Engineer: The target is 2-amino-4-hydroxy-6-hydroxymethyldihydropteridine pyrophosphokinase from Thioalkalivibrio.

Target sequence: MNSGYAPPLPAFVGLGSNVEPASHLRKAVDAIAGAFGAVRRSPVCVSPAAGYAGPDYWNLCVTFDTALSPEELVGWLKRLEIRLGRRPDEPRHAPKTLDADLLLLGGLVSAEPPLPHPEILTRSYVLGPLAMLAPELLLPGSKRTVGALWHEGPRTGPLEVLSPDPLREGP

Starting minibinder: VTEEEIDALGKRVMALYGDLIDNAKDEEAFERYYRQFKEAGREFNKAAKDNPNKEEFLMTPPQRKEYKARRARRAQ

Predicted starting complex, target first:
């Protein structure tokens, strides 16, 4: 674990909810801001529930600086999910109060936890909010920015930006 | 392990992630490239475990420039 000698790195976290999503996403953003300080976020986006009939998902991406390791940050995010109502034994297709997934931590590459997160490349509801938040970001090994990837690549499903901002508070 | 060897492994990791972005045309190809990427990442981590600057070997020049600039701003 790098302490004292390495600068904090920008973390990018995908947040999602289909159970009272305005409330749960606001609580998640507030918890992240309380733990890590200054937070920036994308607009909130809506997509259909993947793989089954269910409530639409709201998704957004947040960024903040942290000196935590990838493992420590994933652990913190899992505890946040539990705090906001995720049960360890819930059915696979149960509605979700919060999903919180680590997408990027600086330019780090890791197999466990997976960094960059593979869903950046396979899910519109991940790439879209990330590209809206940080369009100039270059993924490791990429010649194209995430903004360019978002504009060029095929979309994996519909994604709409909610306006006005349903969370109503900054960032 | 020399810094030249660590750098070569880092470049390979980044090239494999670039292949994943550019060349994975279907789910099977994605899984194949992703598996190669993860294995190269493990090799890099083993080689670089004791290098205090290992993260810089996994950054492109623009990323490294931004990383160093962020570092300088926080030191103020």
């Amino acid at each position: 674990m790098n302490s004292g000698y390495a600068p904090p790195l920008p973390a990018f976290v995908g947040l999602g909810s289909n159970v009272e999503p305005a409330s749960h996403l606001r609580k998640a953003v507030d918890a992240i801001a309380g733990a890590f300080g200054a937070v920036r976020r994308s607009p909130v986006c809506v997509s259909p529930a993947a793989g089954y009939a269910g409530p639409d998902y709201w998704n957004l991406c947040v960024t903040f600086d942290t000196a935590l390791s990838p493992e420590e940050l994933v652990g913190w995010l899992k505890r946040l999910e539990i705090r906001l109502g995720r049960r360890p034994d819930e059915p696979r297709h149960a509605p979700k109060t919060l999903d919180a997934d680590l997408l990027l931590l600086g330019g780090l590459v890791s197999a466990e936890p997976p960094l960059p997160h593979p869903e950046i490349l396979t899910r519109s509801y991940v790439l879209g909010p990330l590209a809206m938040l940080a369009p100039e970001l270059l993924l490791p090994g990429s010649k194209r920015t995430v903004g360019a990837l978002w504009h060029e690549g095929p979309r994996t499903g519909p994604l709409e930006v909610l306006s006005p901002d349903p969370l109503r508070e900054g960032p | 392990v020399t810094e030249e060897e660590i750098d070569a492994l880092g470049k390979r990791v980044m090239a494999l992630y670039g292949d994943l972005i550019d060349n994975a045309k279907d789910e099977e190809a994605f899984e194949r490239y992703y598996r190669q990427f993860k294995e190269a990442g493990r090799e890099f981590n083993k080689a670089a475990k004791d290098n205090p600057n290992k993260e810089e070997f996994l950054m492109t020049p623009p990323q490294r420039k931004e990383y160093k600039a962020r570092r300088a701003r926080r030191a103020q």

Analyst: All structures and binding outcomes here are computed predictions, with no measurement behind them.

Engineer: Can I order the binder with F30A/L58Y without worrying about losing binding?

Analyst: No, predicted binding drops far below that of the start. Beforehand, binder F30 rests against target L121 and T122, and binder L58 against target V109. The variant has no reliable bound model. Alanine may strip away one hydrophobic contact while tyrosine crowds the other, but the two effects can't be separated.

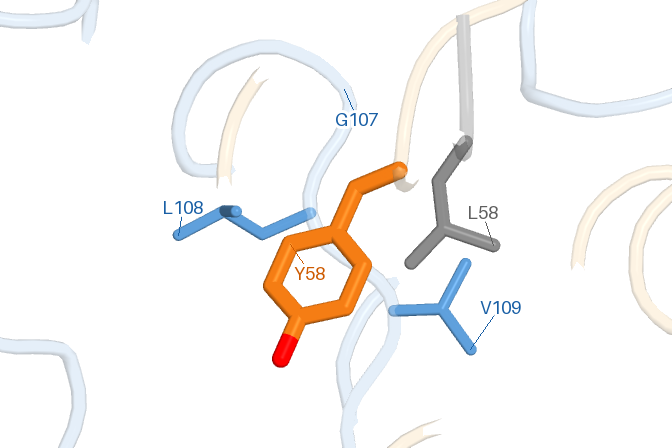
L58Y overlaid on the earlier pose near target G107, L108 and V109, with the old side chain gray, the new one orange and target residues blue. In every panel, a dashed line is a polar contact in that particular model; a bond that most other predictions lack is treated as absent in the text.

Engineer: I'm worried K38Y/R70I might wreck binding. Should I be?

Analyst: No, it seems to leave predicted binding about where it is. On binder helix 2, Y38 keeps the lysine's contact with target A111 and adds packing and a hydrogen bond to target E112. On helix 4, I70 gives up the arginine's contact with target P10. Gain and loss may cancel, and the start remains the best design so far.

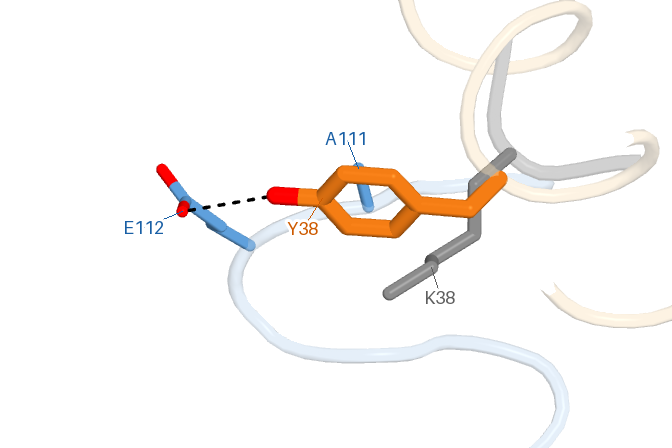
K38Y beside target A111 and E112.

Engineer: Is the R71K variant worth synthesizing if my goal is tighter binding?

Analyst: Yes, it is predicted to bind far better, and it becomes the best design so far. The arginine on binder helix 4 touches target P7, while lysine lies against both Y5 and P7. Its slimmer tip may fit this loop more easily. Elsewhere, binder Y17 trades target L121 and L139 for V109, and binder N45 gains a hydrogen bond to the backbone of target E112, so the benefit may not be purely local.

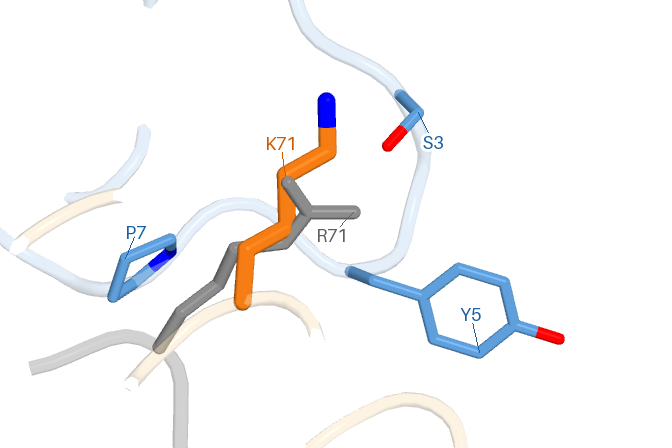
R71K near target S3, Y5 and P7, with the old binder overlaid on the new pose.

Engineer: With K71 in place, does F37L cost us anything in binding?

Analyst: Yes, the predicted loss is large. F37 on binder helix 2 covers target V109, S110 and A111, whereas leucine only grazes V109. The binder shifts, and its M14 and Y17 also lose target V109. Leucine is still hydrophobic, so this loop probably needs the reach and broad face of the ring.

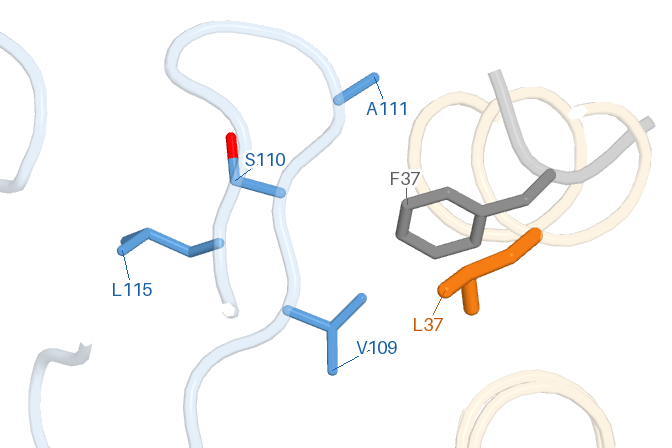
F37L beside target V109, S110, A111 and L115.

Engineer: Which better describes I21Y/G41I: stronger than the best design so far, or weaker?

Analyst: Much weaker, by prediction. Binder I21 touches target S142, and tyrosine adds L121, L139 and L149. Binder G41 only brushes target A111, while isoleucine presses on V109 and S110. Yet the pose moves, and binder M14 and Y17 come off target V109. The added bulk may make its contacts at the expense of better ones.

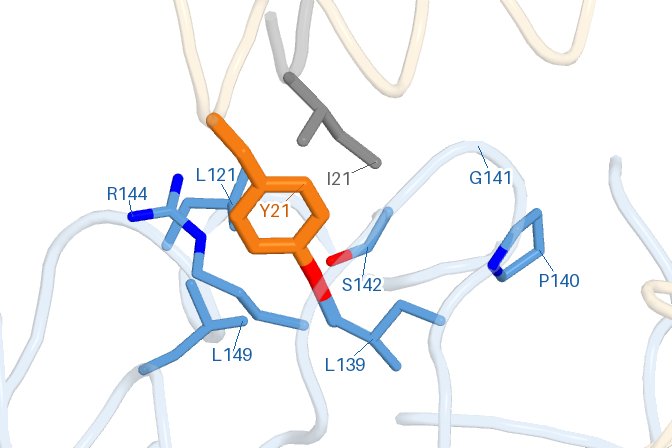
I21Y among target residues including L121, L139, S142 and L149.

Engineer: Can I order G41Q on its own without risking binding?

Analyst: No, binding is expected to fall sharply. Glycine on binder helix 2 sits just within reach of target A111, and with glutamine no dependable complex emerges. Together with the isoleucine design, this suggests the helix passes too close to the target loop to fit a sizable side chain.

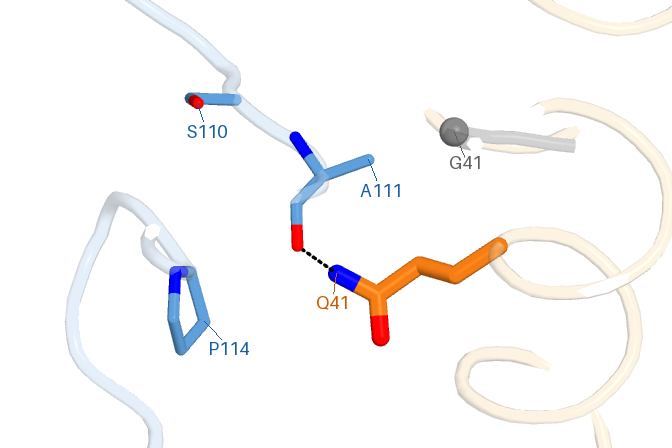
G41Q near target S110, A111 and P114.

Engineer: Should I worry that N45Y might wreck binding?

Analyst: Yes, binding is predicted to worsen greatly. N45 on binder helix 2 hydrogen-bonds to the backbone of target E112. The tyrosine variant can't be placed with confidence, so its contacts are unknown. A large ring may simply not fit where the small amide does.

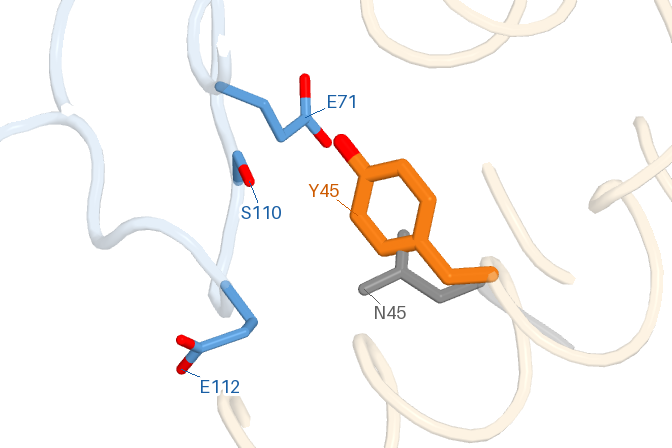
N45Y overlaid on the earlier pose near target E71, S110 and E112.

Engineer: Is Y17F/F37I/N45Q/R70L worth making for tighter binding?

Analyst: No, it is predicted to bind far worse, with no trustworthy pose. Before the swaps, binder Y17 touches target V109, P116 and P140, binder F37 covers target V109 through A111, and binder N45 and R70 hydrogen-bond to the target backbone at E112 and P8. Losing the ring at 37 is a plausible cause given F37L, but any of the four could contribute.

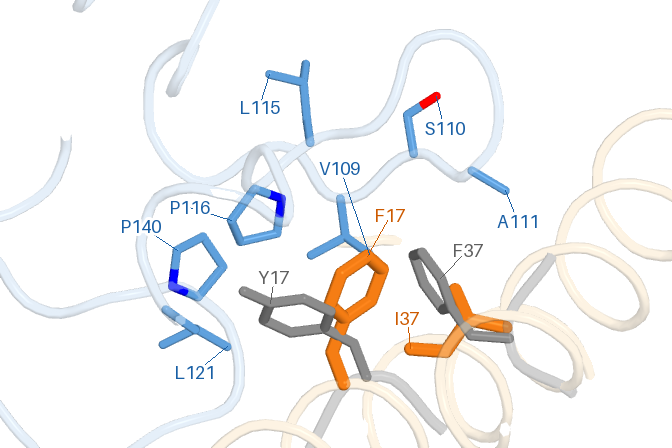
Y17F and F37I with target residues including V109, A111, P116 and P140.

Engineer: Does P52V/L58M cost us any binding?

Analyst: Yes, a great deal in the prediction. L58 on binder helix 3 sits against target V109 and S110 and shares a backbone hydrogen bond with V109. Binder P52, in a loop, hardly reaches target M1. No clear pose survives the swaps. Valine might loosen that loop, or flexible methionine might seat the helix less well.

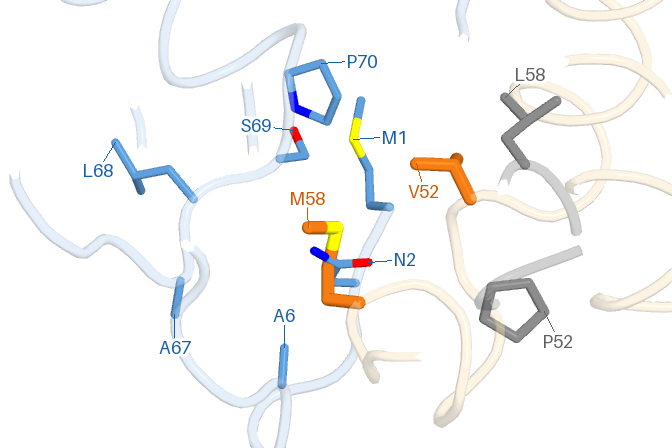
L58M and P52V overlaid on the earlier pose near target residues including M1, A6 and P70.

Engineer: Is R70F a stronger binder than the best design so far, or a weaker one?

Analyst: A far weaker one, as modeled. Binder R70 lies on target P7 and hydrogen-bonds to the backbone of P8, while the phenylalanine variant has no convincing placement. A phenyl ring can't donate that bond. However, isoleucine is tolerated here in K38Y/R70I on the starting binder, so the ring's shape or the surrounding design may matter too.

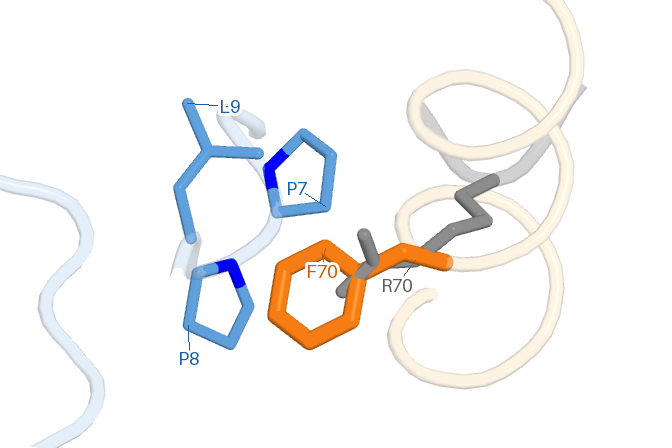
R70F overlaid on the earlier pose beside target P7, P8 and L9.

Engineer: Can I order F30I/L58D/R70E/A75I and count on keeping binding?

Analyst: No, computed binding drops steeply, and the bound arrangement is uncertain. The swaps alter binder F30 at target L121 and T122, binder L58 at target V109, and binder R70 and A75 along the target's N-terminal loop. A charged aspartate against valine is probably unfavorable, though this design doesn't isolate it.

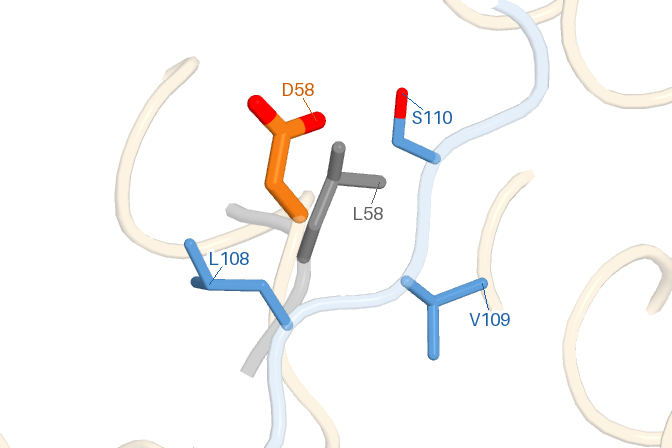
L58D beside target L108, V109 and S110.

Engineer: I'm worried about what M14I/Y34R/N45D/R74A does to binding. Should I be?

Analyst: Yes, binding is predicted to worsen. Binder I14 and R34 keep their predecessors' contacts with target V109 and P118, respectively. But binder D45 loses the hydrogen bond to target E112, and binder A74 loses the arginine's packing along target Y5, A6 and P7, plus its bond to the Y5 backbone. Those losses could explain the decline.

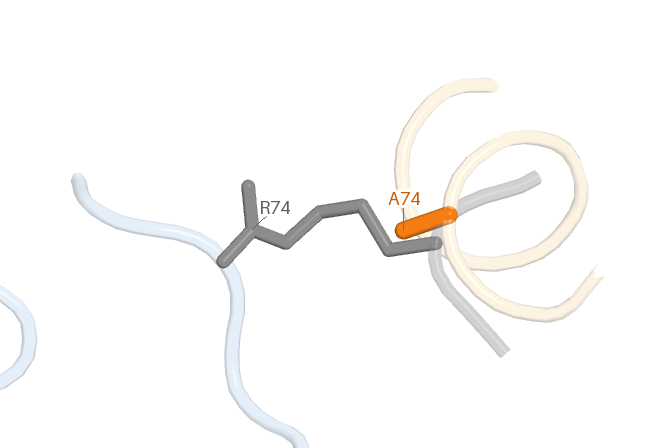
R74A with the old binder overlaid on the new pose and no target residue near enough to draw.

Engineer: Is I21A/Q63Y worth synthesizing if I want a tighter binder?

Analyst: Yes, the predicted gain is large, making this the best design so far, with K71 retained. Binder Q63 only skims target G107, whereas tyrosine lies over G106 and G107 and hydrogen-bonds to the G107 backbone. Glycines leave their backbone exposed, which may suit a flat ring. Binder position 21 moves from target S142 to L121, and binder Y17 regains target L121 and L139 and bonds to the P116 backbone. Alanine may let helix 1 settle closer, but neither swap can claim the credit alone.

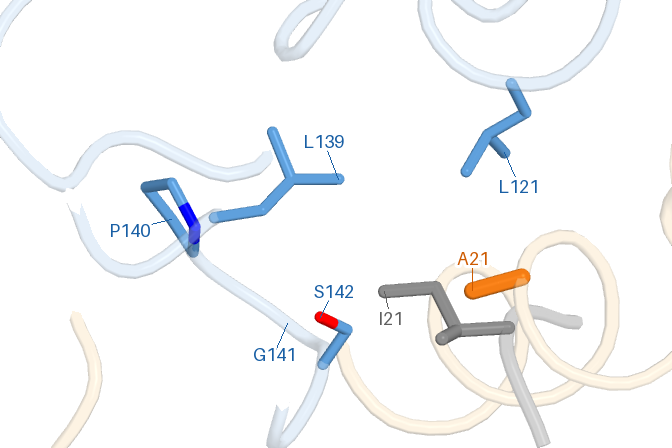
I21A near target L121 and L139 through S142.

Engineer: On that design, does E55L cost us anything?

Analyst: No cost; predicted binding holds about level. E55 on binder helix 3 touches target P70 and sits near the like charge of target E71. Leucine removes that pairing and touches both target P70 and L108, but binder Y63 loses its hydrogen bond to target G107. The changes may offset each other, and the swap isn't carried forward.

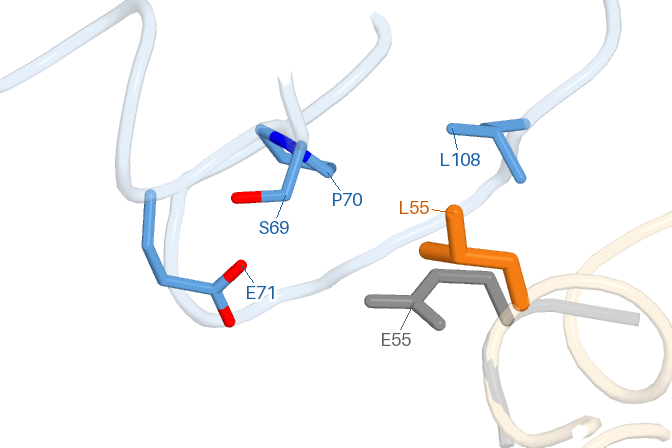
E55L beside target S69, P70, E71 and L108.

Engineer: Which describes Y17W/A21Y/K71V/R74V: stronger than the best design so far, or weaker?

Analyst: Weaker, according to the prediction. Binder W17 keeps most of the tyrosine's packing, with its hydrogen bond moving from the backbone of target P116 to P140. Binder Y21 reaches beyond target L121 to L139, S142 and R144. On helix 4, however, V71 loses target Y5 and V74 has no lasting contact. A looser hold on the target's N-terminal loop may outweigh the added packing.

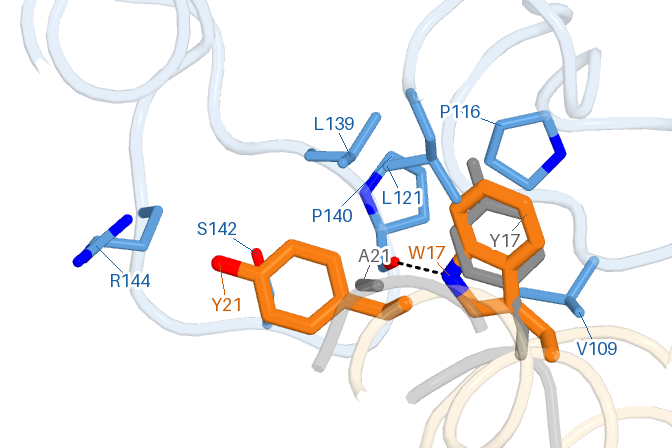
Y17W and A21Y among target residues including P116, L121, L139 and P140.

Engineer: Can I order Y34R/E55P without losing binding?

Analyst: No, a large drop is predicted. Binder R34 still meets target P118, though without the aromatic face that suits proline. Binder P55 loses target P70 and scarcely reaches L108, and proline may distort helix 3. Farther away, binder Y17 and R74 lose their hydrogen bonds to the target backbone.

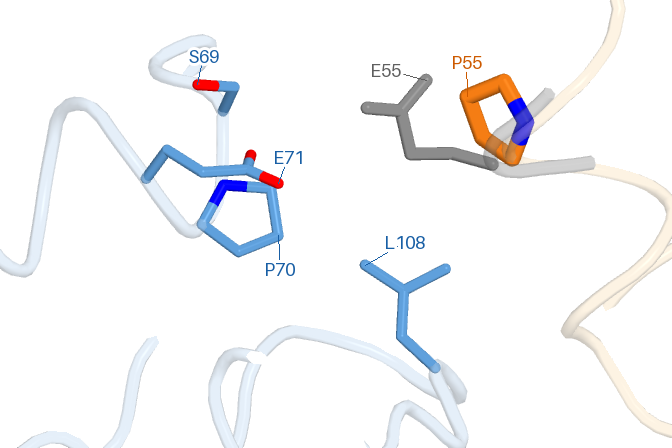
E55P beside target S69, P70, E71 and L108.

Engineer: Should I be concerned that V13W/G18Q/K38N/P52I might wreck binding?

Analyst: Yes, it is expected to bind far worse, and no credible pose is found. Beforehand, binder V13 touches target V109, binder G18 shares a backbone hydrogen bond with target G141, binder K38 grazes target A111 and E112, and binder P52 meets target M1. Extra bulk at 13 and 18 could push helix 1 away, but there are no new contacts to confirm that.

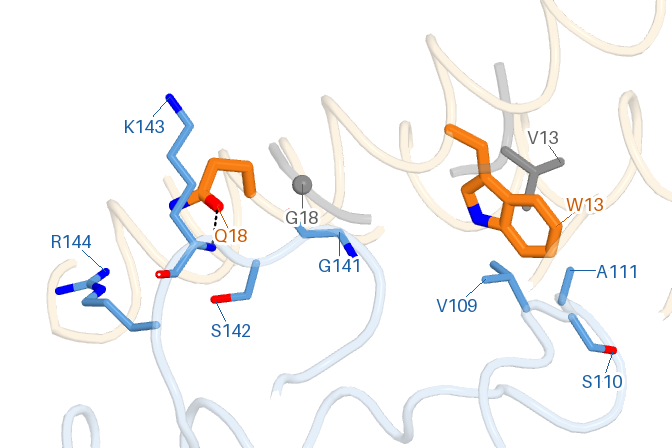
V13W and G18Q near target V109 through A111 and G141 through R144.

Engineer: Is M14I/L20M/N45K/T60P worth synthesizing for tighter binding?

Analyst: Yes, predicted binding improves, and these swaps are kept. In a binder loop, T60 hardly meets target G107, while proline nestles against V109 and P140 and may also stiffen that loop. Binder M20 exchanges a faint contact with target L121 for packing on P118, and binder I14 stays on target V109. Binder Y63 gains target P140 and a hydrogen bond to the L138 backbone, although binder Y17 loses its bond to target P116. Binder K45 has no stable partner, but the asparagine's contact is already marginal by this point. Which swap matters most is unresolved.

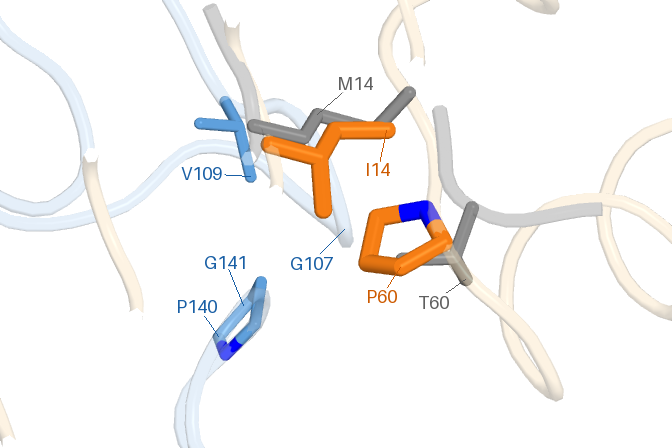
T60P and M14I near target G107, V109, P140 and G141.

Engineer: Which design ranks best overall?

Analyst: That one, which carries M14I/L20M/I21A/N45K/T60P/Q63Y/R71K relative to the start. It is predicted to bind far better than the start, and its interface is modeled with confidence.

Final sequence: VTEEEIDALGKRVIALYGDMADNAKDEEAFERYYRQFKEAGREFKKAAKDNPNKEEFLMPPPYRKEYKARKARRAQ

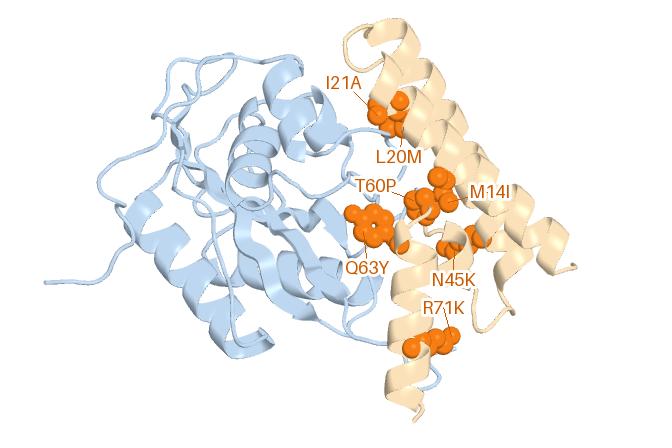
The whole final complex, with the target pale blue, the binder pale orange and side chains that differ from the start as orange spheres.

Engineer: So what does this target want from a binder?

Analyst: The predictions favor hydrophobic cover around target V109, supplied by binder I14, Y17, F37 and P60, with binder L58 pairing backbone to backbone. The case for an aromatic ring is clearest at 37, where leucine alone fares much worse. Target P118, L121 and T122 form a second patch, met by the binder's aromatic Y17, F30 and Y34, flexible M20 and small A21.

Along binder helix 4, they favor tyrosine at 63 against target G107, L138 and P140, and long side chains beside target P7: lysine at 71 and arginine at 70 and 74. R71K is the only gain isolated by a single swap, so the other kept swaps are supported as groups.

They argue against enlarging binder G41 or putting tyrosine at 45 or phenylalanine at 70. Designs that replace binder F30, Y34, P52 or L58, shorten R74 or put tyrosine at 21 also fare worse, though always alongside other swaps. Overall, the predictions favor side chains that add packing while leaving the binder seated on the target's loops.